# Fitting a nanobody to a loop-rich site on a DUF1499 protein

A surface built mostly from loops poses a mixed chemical problem. Exposed backbone, hydroxyls and charges lie among nonpolar side chains, and a binder must cover the nonpolar groups without leaving polar ones buried and unpaired. Here that surface belongs to a DUF1499 domain-containing protein from the Cyanobacteriota/Melainabacteria group.

Target sequence: MAPKVGMNQDQFQPLSKTPNCRSSMADPQNSTYYVAPLTYTCSREAARNKLMAVLKALPLTHLVKSDENYLYYQCRTKVFKFTDDVEFYFPEADGLIHMRSASRIGYNDWGTNLRRLEGIRAEFAKA

Starting nanobody: QVQLQESGGGLVQPGGSLRLSCAASGTGANLDHMGWYRQAPGKERELVASINEDDSKQYAESVEGRFTISRDNVKNTLYLQMNSLKPEDTAMYYCRDLNYRSWGQGTQVTVSS

A model of the two together, with the target as the first chain:
């Protein structure tokens, strides 16, 4: 099935109804789906390059699309060879990077999407 | 619904100090991911300091070493200590809850002789 990714009017695509996805655009009170955005204090271009360097170091992670304010990666799991779609959006003049990590199929991701995004947060803070 | 109220701005001489406060209230209010922004006349609003849940902090290069972000989770209040103030720091300062992306009303800081 084709992935449901991309931006529509500065919003990620809606999340699935299954607990196998995380988004910074989800309701903050919904701990099943929410993750806080990343922050940056440098230029948007510098932050984008920094984030790409973090993602380049991740195993089984491949850049699919790169725009001025949007990044899309595909991450493969070692077990069952599932593909997770990982997106980042850089709103203008905001100092935030919105992020979304979602499994394409299955019901339960055993926390994989959250762990991925929190791992990226930690590495982004170091770089 | 998160509500934010800044205070502590004012007029100060170059080299002076100010401490800004931001009181958070409302359903779901917490200080887990917070930021201080500023907007100078004719410029875009910019993030000058942020603090994450694990107490990690980021600063814009223009304020690093002079500004300190902190929080008091008992008082549910975010702070920005601003030292060695320069005329370039003149701006409206806003706190922001980065989970809800809620803004306060702002507090004016003016650095002038």
């Amino acid at each position: 099935m084709a992935p449901k990714v991309g931006m529509n009017q500065d919003q990620f695509q809606p999340l699935s109804k299954t607990p196998n996805c995380r988004s910074s655009m989800a309701d903050p009170q919904n701990s099943t789906y929410y993750v806080a955005p990343l922050t940056y204090t440098c230029s948007r271009e510098a932050a984008r390059n920094k984030l790409m360097a973090v993602l380049k170091a991740l195993p089984l992670t491949h850049l699919v699309k790169s725009d001025e304010n949007y990044l899309y990666y595909q991450c493969r799991t070692k077990v069952f060879k599932f593909t997770d779609d990982v997106e980042f959006y850089f709103p203008e003049a905001d100092g935030l990077i919105h992020m979304r990590s979602a499994s394409r199929i299955g019901y339960n991701d055993w926390g994989t999407n959250l762990r991925r995004l929190e791992g990226i947060r930690a590495e982004f803070a170091k770089a | 619904q998160v509500q934010l109220q800044e205070s502590g701005g004012g007029l100060v001489q170059p080299g002076g100090s100010l401490r800004l406060s931001c009181a958070a209230s409302g359903t779901g209010a917490n200080l887990d991911h917070m930021g201080w922004y500023r907007q100078a006349p004719g410029k875009e609003r910019e993030l000058v300091a942020s603090i994450n849940e694990d107490d990690s902090k980021q600063y814009a290069e223009s304020v690093e070493g002079r500004f300190t972000i902190s929080r008091d989770n008992v008082k549910n209040t975010l702070y920005l200590q601003m030292n060695s103030l320069k005329p370039e720091d003149t701006a409206m300062y806003y706190c922001r809850d980065l989970n809800y992306r809620s803004w306060g009303q702002g507090t004016q800081v003016t650095v002038s002789s």

Every structure here is computed, and every outcome reflects a model's assessment of the predicted interface, not a measurement. Numbering is sequential along each chain, without an antibody numbering scheme.

At the start, the binder's CDR3 lies against target P28, Q29, Y34, L96 and H98, and its CDR2 meets target T39 and T41. Binder R96 forms a salt bridge with target D94. All changes are in the binder, and each variant is compared with its parent, the best design so far.

## S50Y and Y100A

Binder S50 hydrogen-bonds to target T39, while binder Y100 rests on target P28 and hydrogen-bonds to Q29. The variant ranks far lower, with no reliable placement. Tyrosine may crowd T39, or alanine may leave P28 uncovered.

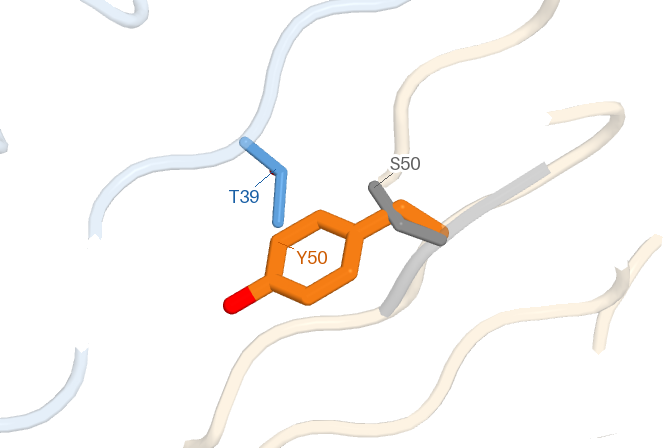
S50Y beside target T39, overlaid on the parent's pose, with the old side chain gray, the new one orange and target residues blue. The close-ups each come from a single predicted structure, whose polar contacts are dashed; the text follows the consensus of the predictions, so the two can differ.

## Y59L

Y59, in CDR2, hydrogen-bonds to target T41 through its backbone. Predicted binding is essentially unchanged, and the parent stays. Leucine keeps that bond, which needs no particular side chain, although binder N99 loses its backbone bond to target Y34.

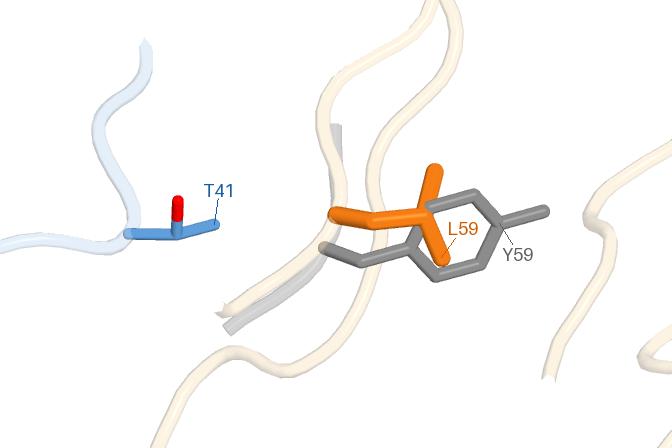
Y59L beside target T41.

## Y59L and R101L

Y59L returns alongside a change at R101, which hydrogen-bonds to the backbone of target S24 and lies against L96 and H98. This variant is predicted to bind better and becomes the parent.

L59 now only grazes target T41, and L101 only grazes L96 and H98. Since Y59L alone is neutral, R101L probably supplies the gain. The thinner contacts do not explain it, though removing a charge from beside nonpolar L96 might.

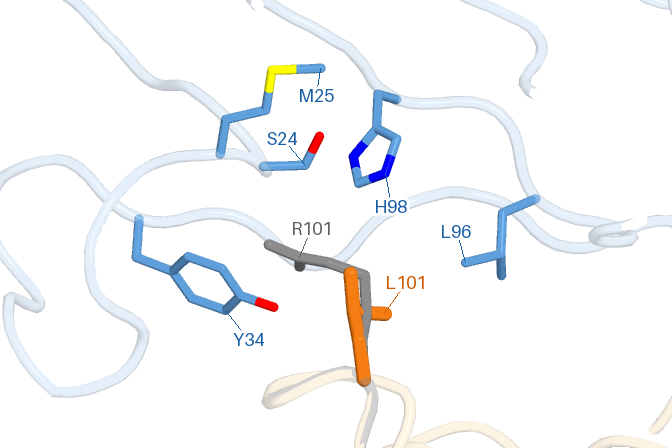
R101L with target S24, Y34, L96 and H98.

## N99Q

N99, in CDR3, touches target P28 and Y34, hydrogen-bonding to Y34 through both backbone and side chain. Glutamine is expected to hurt badly, and the complex becomes uncertain. One extra methylene may push the amide past its partner without reaching another.

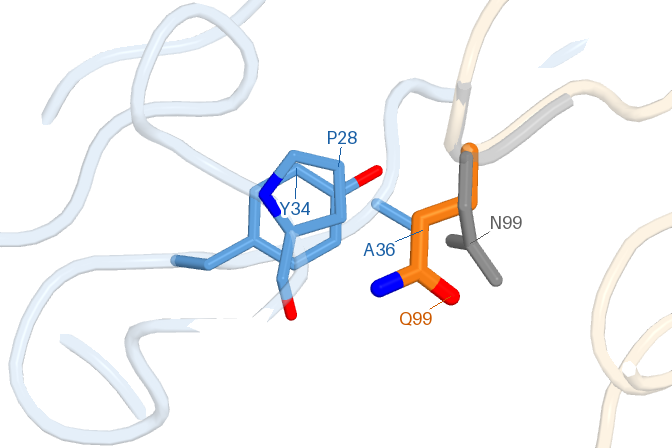
N99Q overlaid on the parent's pose, near target P28, Y34 and A36.

## N99R

The same asparagine, bonded to target Y34, now becomes arginine. The variant ranks higher and is carried forward. R99 gives up the hydrogen bonds to Y34 but lies against target P28 and Y34 and bonds to the P28 backbone. Its long stem probably covers the rings while its tip reaches a carbonyl that glutamine may miss.

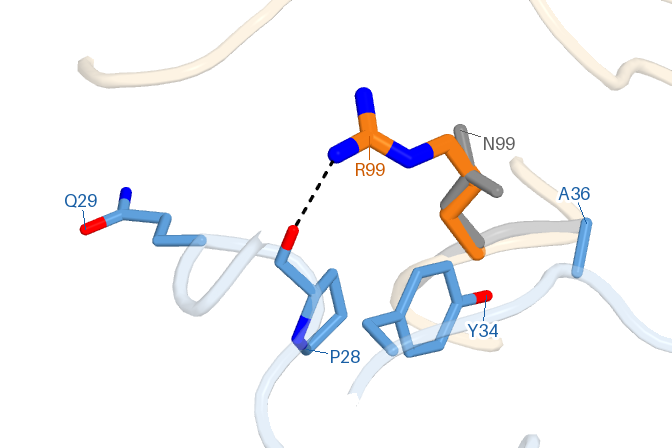
N99R with target P28, Q29 and Y34.

## Q58T, L59S and R99V

Binder Q58 hydrogen-bonds to the side chain and backbone of target T39, L59 makes a backbone bond to T41, and R99 bonds to P28. The combination is computed to be strongly unfavorable.

T58 touches target T41 instead, and S59 keeps the backbone bond. V99 contacts target P28 and Y34, with a backbone bond to the latter. Lost hydrogen bonds to target T39, P28 and, from binder Y100, Q29 may together explain the drop.

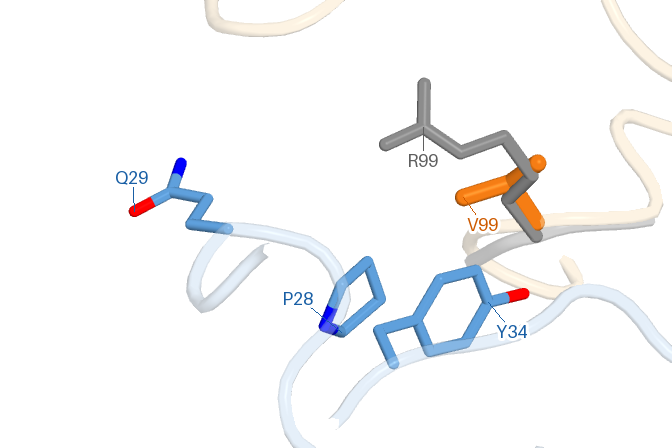
R99V with target P28, Q29 and Y34.

## Q58R and R99I

These changes replace the side chains bonded to target T39 and P28, respectively. The variant is predicted to bind worse.

R58 bonds to the backbones of target T39 and F124 and touches Y40, T41 and F124, but its charge approaches target K50. I99 keeps the ring contacts without the P28 bond, and binder Y100 loses its bond to Q29. Repulsion or lost bonds may outweigh the added contact.

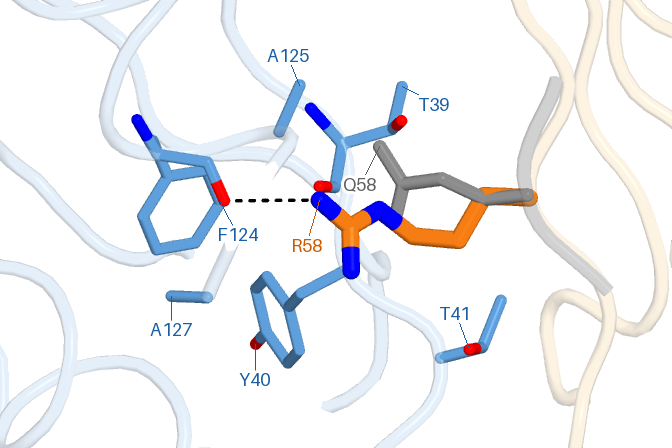
Q58R with target T39, Y40, T41 and F124.

## S50F, Q58N and R99I

Binder S50 and Q58 both hydrogen-bond to target T39, and R99 to P28. Replacing them together ranks far lower and yields no trustworthy pose. Phenylalanine and isoleucine lack side-chain hydrogen-bonding groups, and asparagine may be too short.

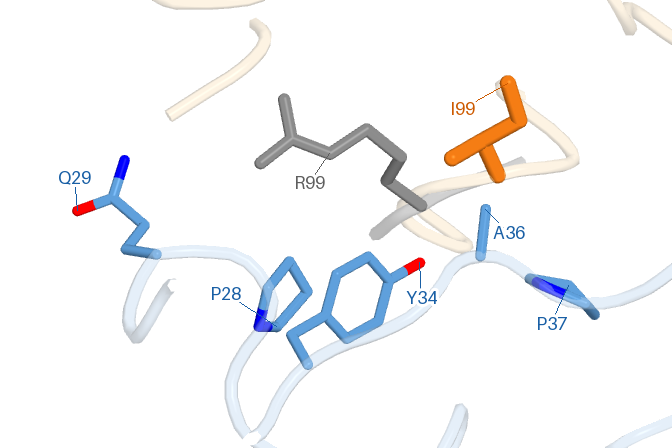
R99I near target P28, Q29 and Y34.

## S50G, R99Y and Y100N

S50 bonds to target T39, while R99 and Y100 cover the target loop holding P28, Q29 and Y34. A large loss of binding is predicted, and the model cannot settle on a complex. Disturbing both patches at once may be too much.

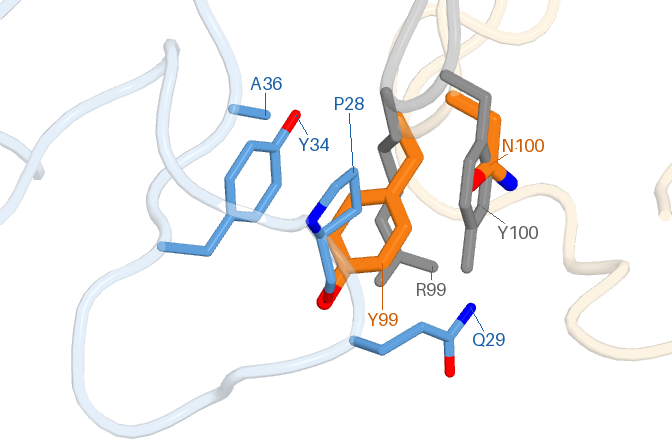
R99Y and Y100N near target P28, Q29 and Y34.

## H33F, L59Y and R99I

H33, in CDR1, rests on target A36; L59 bonds to T41 and R99 to P28. These changes are expected to hurt greatly, leaving the placement unresolved. Losing the arginine is a possible cause, but nothing isolates it.

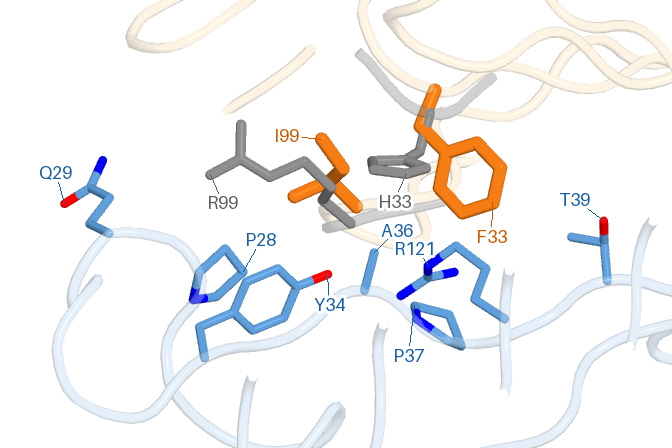
R99I and H33F near target P28, Y34, A36 and R121.

## D32P and R99L

Binder D32 has no consistent target contact, whereas R99 spans target P28 and Y34. The pair ranks far lower, without a dependable pose. Proline may distort CDR1, and leucine cannot reproduce arginine's side-chain bond.

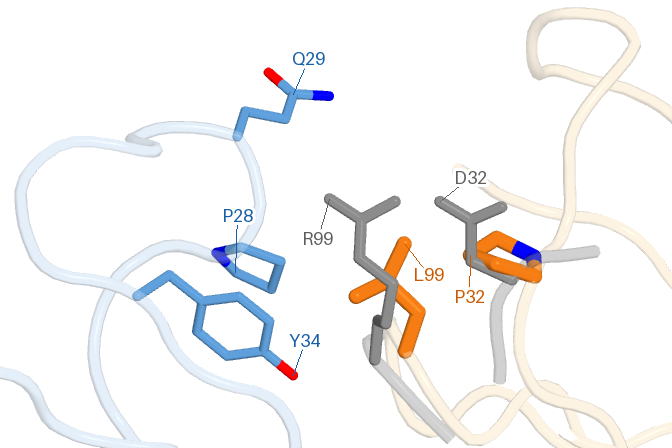
R99L and D32P with target P28, Q29 and Y34.

## H33F, E53R and L98F

Binder H33 touches target A36, E53 has no lasting contact, and L98 only brushes target Y34, P37, T39 and L96. The set is computed to be favorable, and all three changes enter the parent.

F33 reaches target R121 as well as A36, F98 settles against T39 and L96, and R53 stays out of steady contact. Binder R99 gains a backbone bond to Y34, while S50 nestles less closely against T39. The larger rings plausibly fill loose space, though no single change can take the credit.

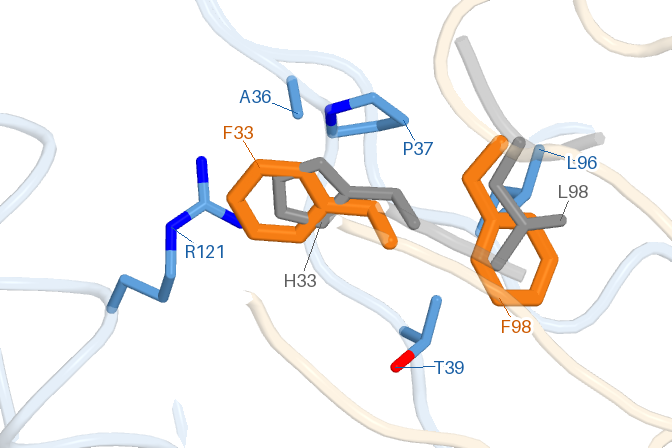
L98F and H33F with target A36, T39, L96 and R121.

## N52S, Y100R and L101F

Binder N52 skims target R121 and A125, Y100 lies against P28 and Q29, and L101 skims L96 and H98. The variant is predicted to bind far worse, and its pose is uncertain. Y100 has the firmest contact of these, making its loss a reasonable suspect.

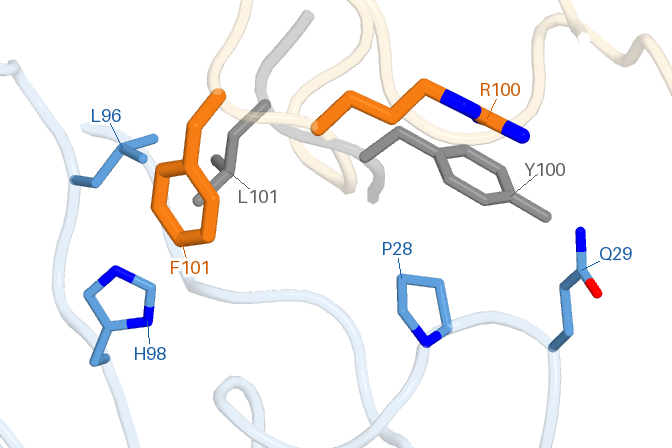
Y100R and L101F near target P28, Q29, L96 and H98.

## F33Q, F98H and L101P

F33 covers target A36 and R121, F98 covers T39 and L96, and L101 sits lightly near L96 and H98. The result ranks much lower.

Q33 retains only target A36, the binder's new histidine still meets T39 and L96, and P101 loses steady contact. Binder R99 also loses its backbone bond to Y34, and Y100 its contact with Q29. Polar replacements may suit these patches poorly, or proline may reshape CDR3.

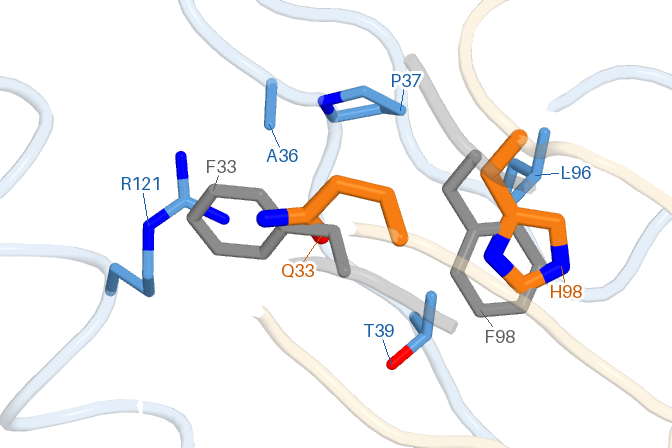
F98H and F33Q with target A36, T39, L96 and R121.

## Y100I

Binder Y100 lies across target P28 and Q29. Isoleucine alone is computed to be highly unfavorable. It touches P28 but not Q29, and a new contact between binder F98 and target P37 does not compensate. The site probably needs tyrosine's reach and flat face.

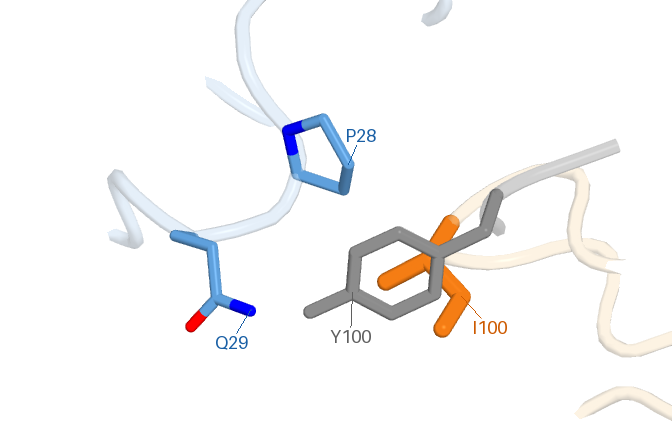
Y100I beside target P28 and Q29.

## S56F

S56, in CDR2, makes only glancing contact with target A125. Phenylalanine is expected to hurt substantially. F56 presses against A125 and the framework gains contacts with target A93 and G95, but binder F33 leaves R121, and the S50 bond to T39 and R99 backbone bond to Y34 disappear. The ring seems to lever the binder out of position.

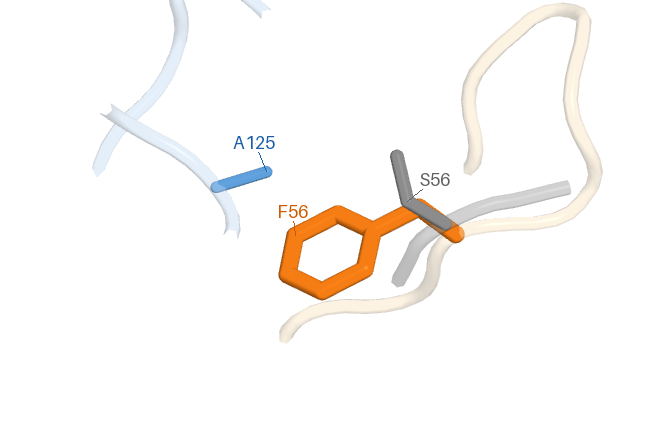
S56F beside target A125.

## N52D, F98A and Y100L

N52 lightly contacts target R121 and A125, F98 covers T39 and L96, and Y100 covers P28 and Q29. This variant ranks far below the parent, with no credible placement. Removing both CDR3 rings probably strips away too much contact surface.

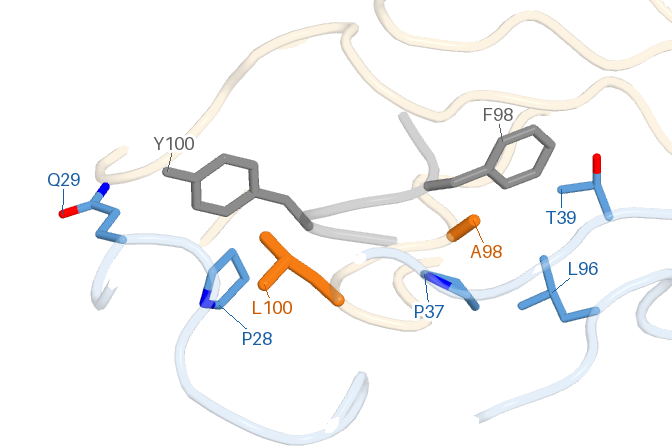
F98A and Y100L near target P28, Q29, T39 and L96.

## S56K

The small serine at the edge of target A125 now becomes lysine. Much worse binding is predicted. The binder adopts a different pose, with K56 just brushing target T41. As with phenylalanine, size may be the problem, perhaps compounded by charge near target R121.

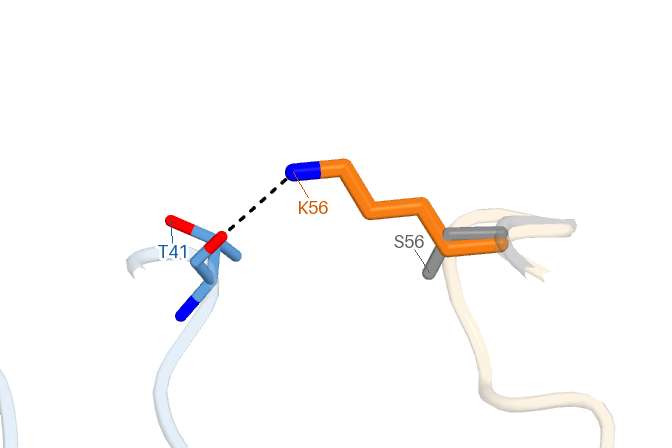
S56K near target T41, with the parent laid onto the new pose.

## F98M

Binder F98 sits against target T39 and L96. Methionine is computed to be very unfavorable and gives no reliable complex. Hydrophobicity alone seems insufficient: a flexible chain may fit less well than a ring or the earlier branched leucine.

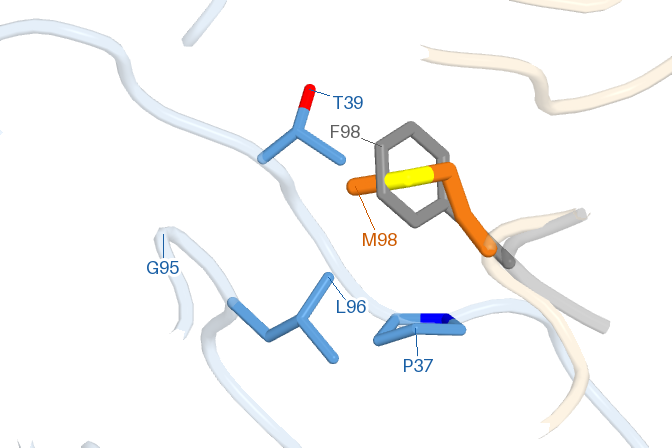
F98M near target P37, T39, G95 and L96.

## The best design

The best design carries H33F, E53R, Y59L, L98F, N99R and R101L. It ranks far above the start, with a confidently predicted interface.

Final sequence: QVQLQESGGGLVQPGGSLRLSCAASGTGANLDFMGWYRQAPGKERELVASINRDDSKQLAESVEGRFTISRDNVKNTLYLQMNSLKPEDTAMYYCRDFRYLSWGQGTQVTVSS

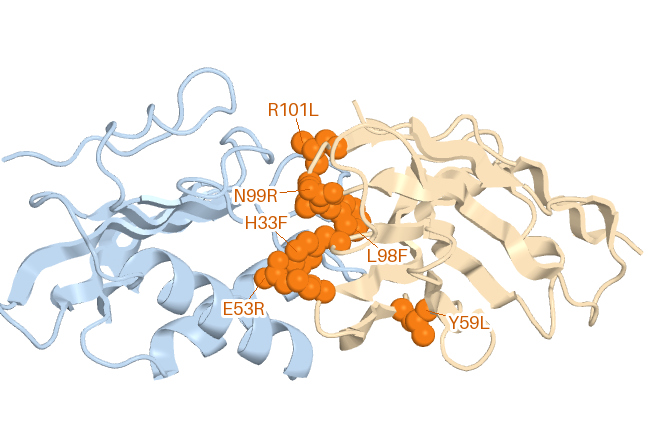
The final complex, with the target pale blue, the binder pale orange and changed side chains as orange spheres.

## What this target wants

The predictions favor aromatic rings over the target's shallow patches: binder F98 on T39 and L96, Y100 on P28 and Q29, and, with less direct evidence, F33 on A36 and R121. Arginine is the preferred residue tried at binder position 99, where it finally lies along target Y34 and bonds to it through the backbone.

Polar contacts complete the modelled interface. Binder S50 and Q58 hydrogen-bond to target T39, while binder R96 pairs with D94 and Y37 bonds to its backbone. Binder L47 rests on target T41. These last three binder positions are untested. Position 59 bonds through its backbone and accepts tyrosine or leucine, while 101 appears to prefer leucine to arginine.

The predictions argue against large side chains at binder position 56 and against replacing the rings at 98 and 100. More tentatively, they disfavor bulk at 50 and positive charge at 58, near target K50.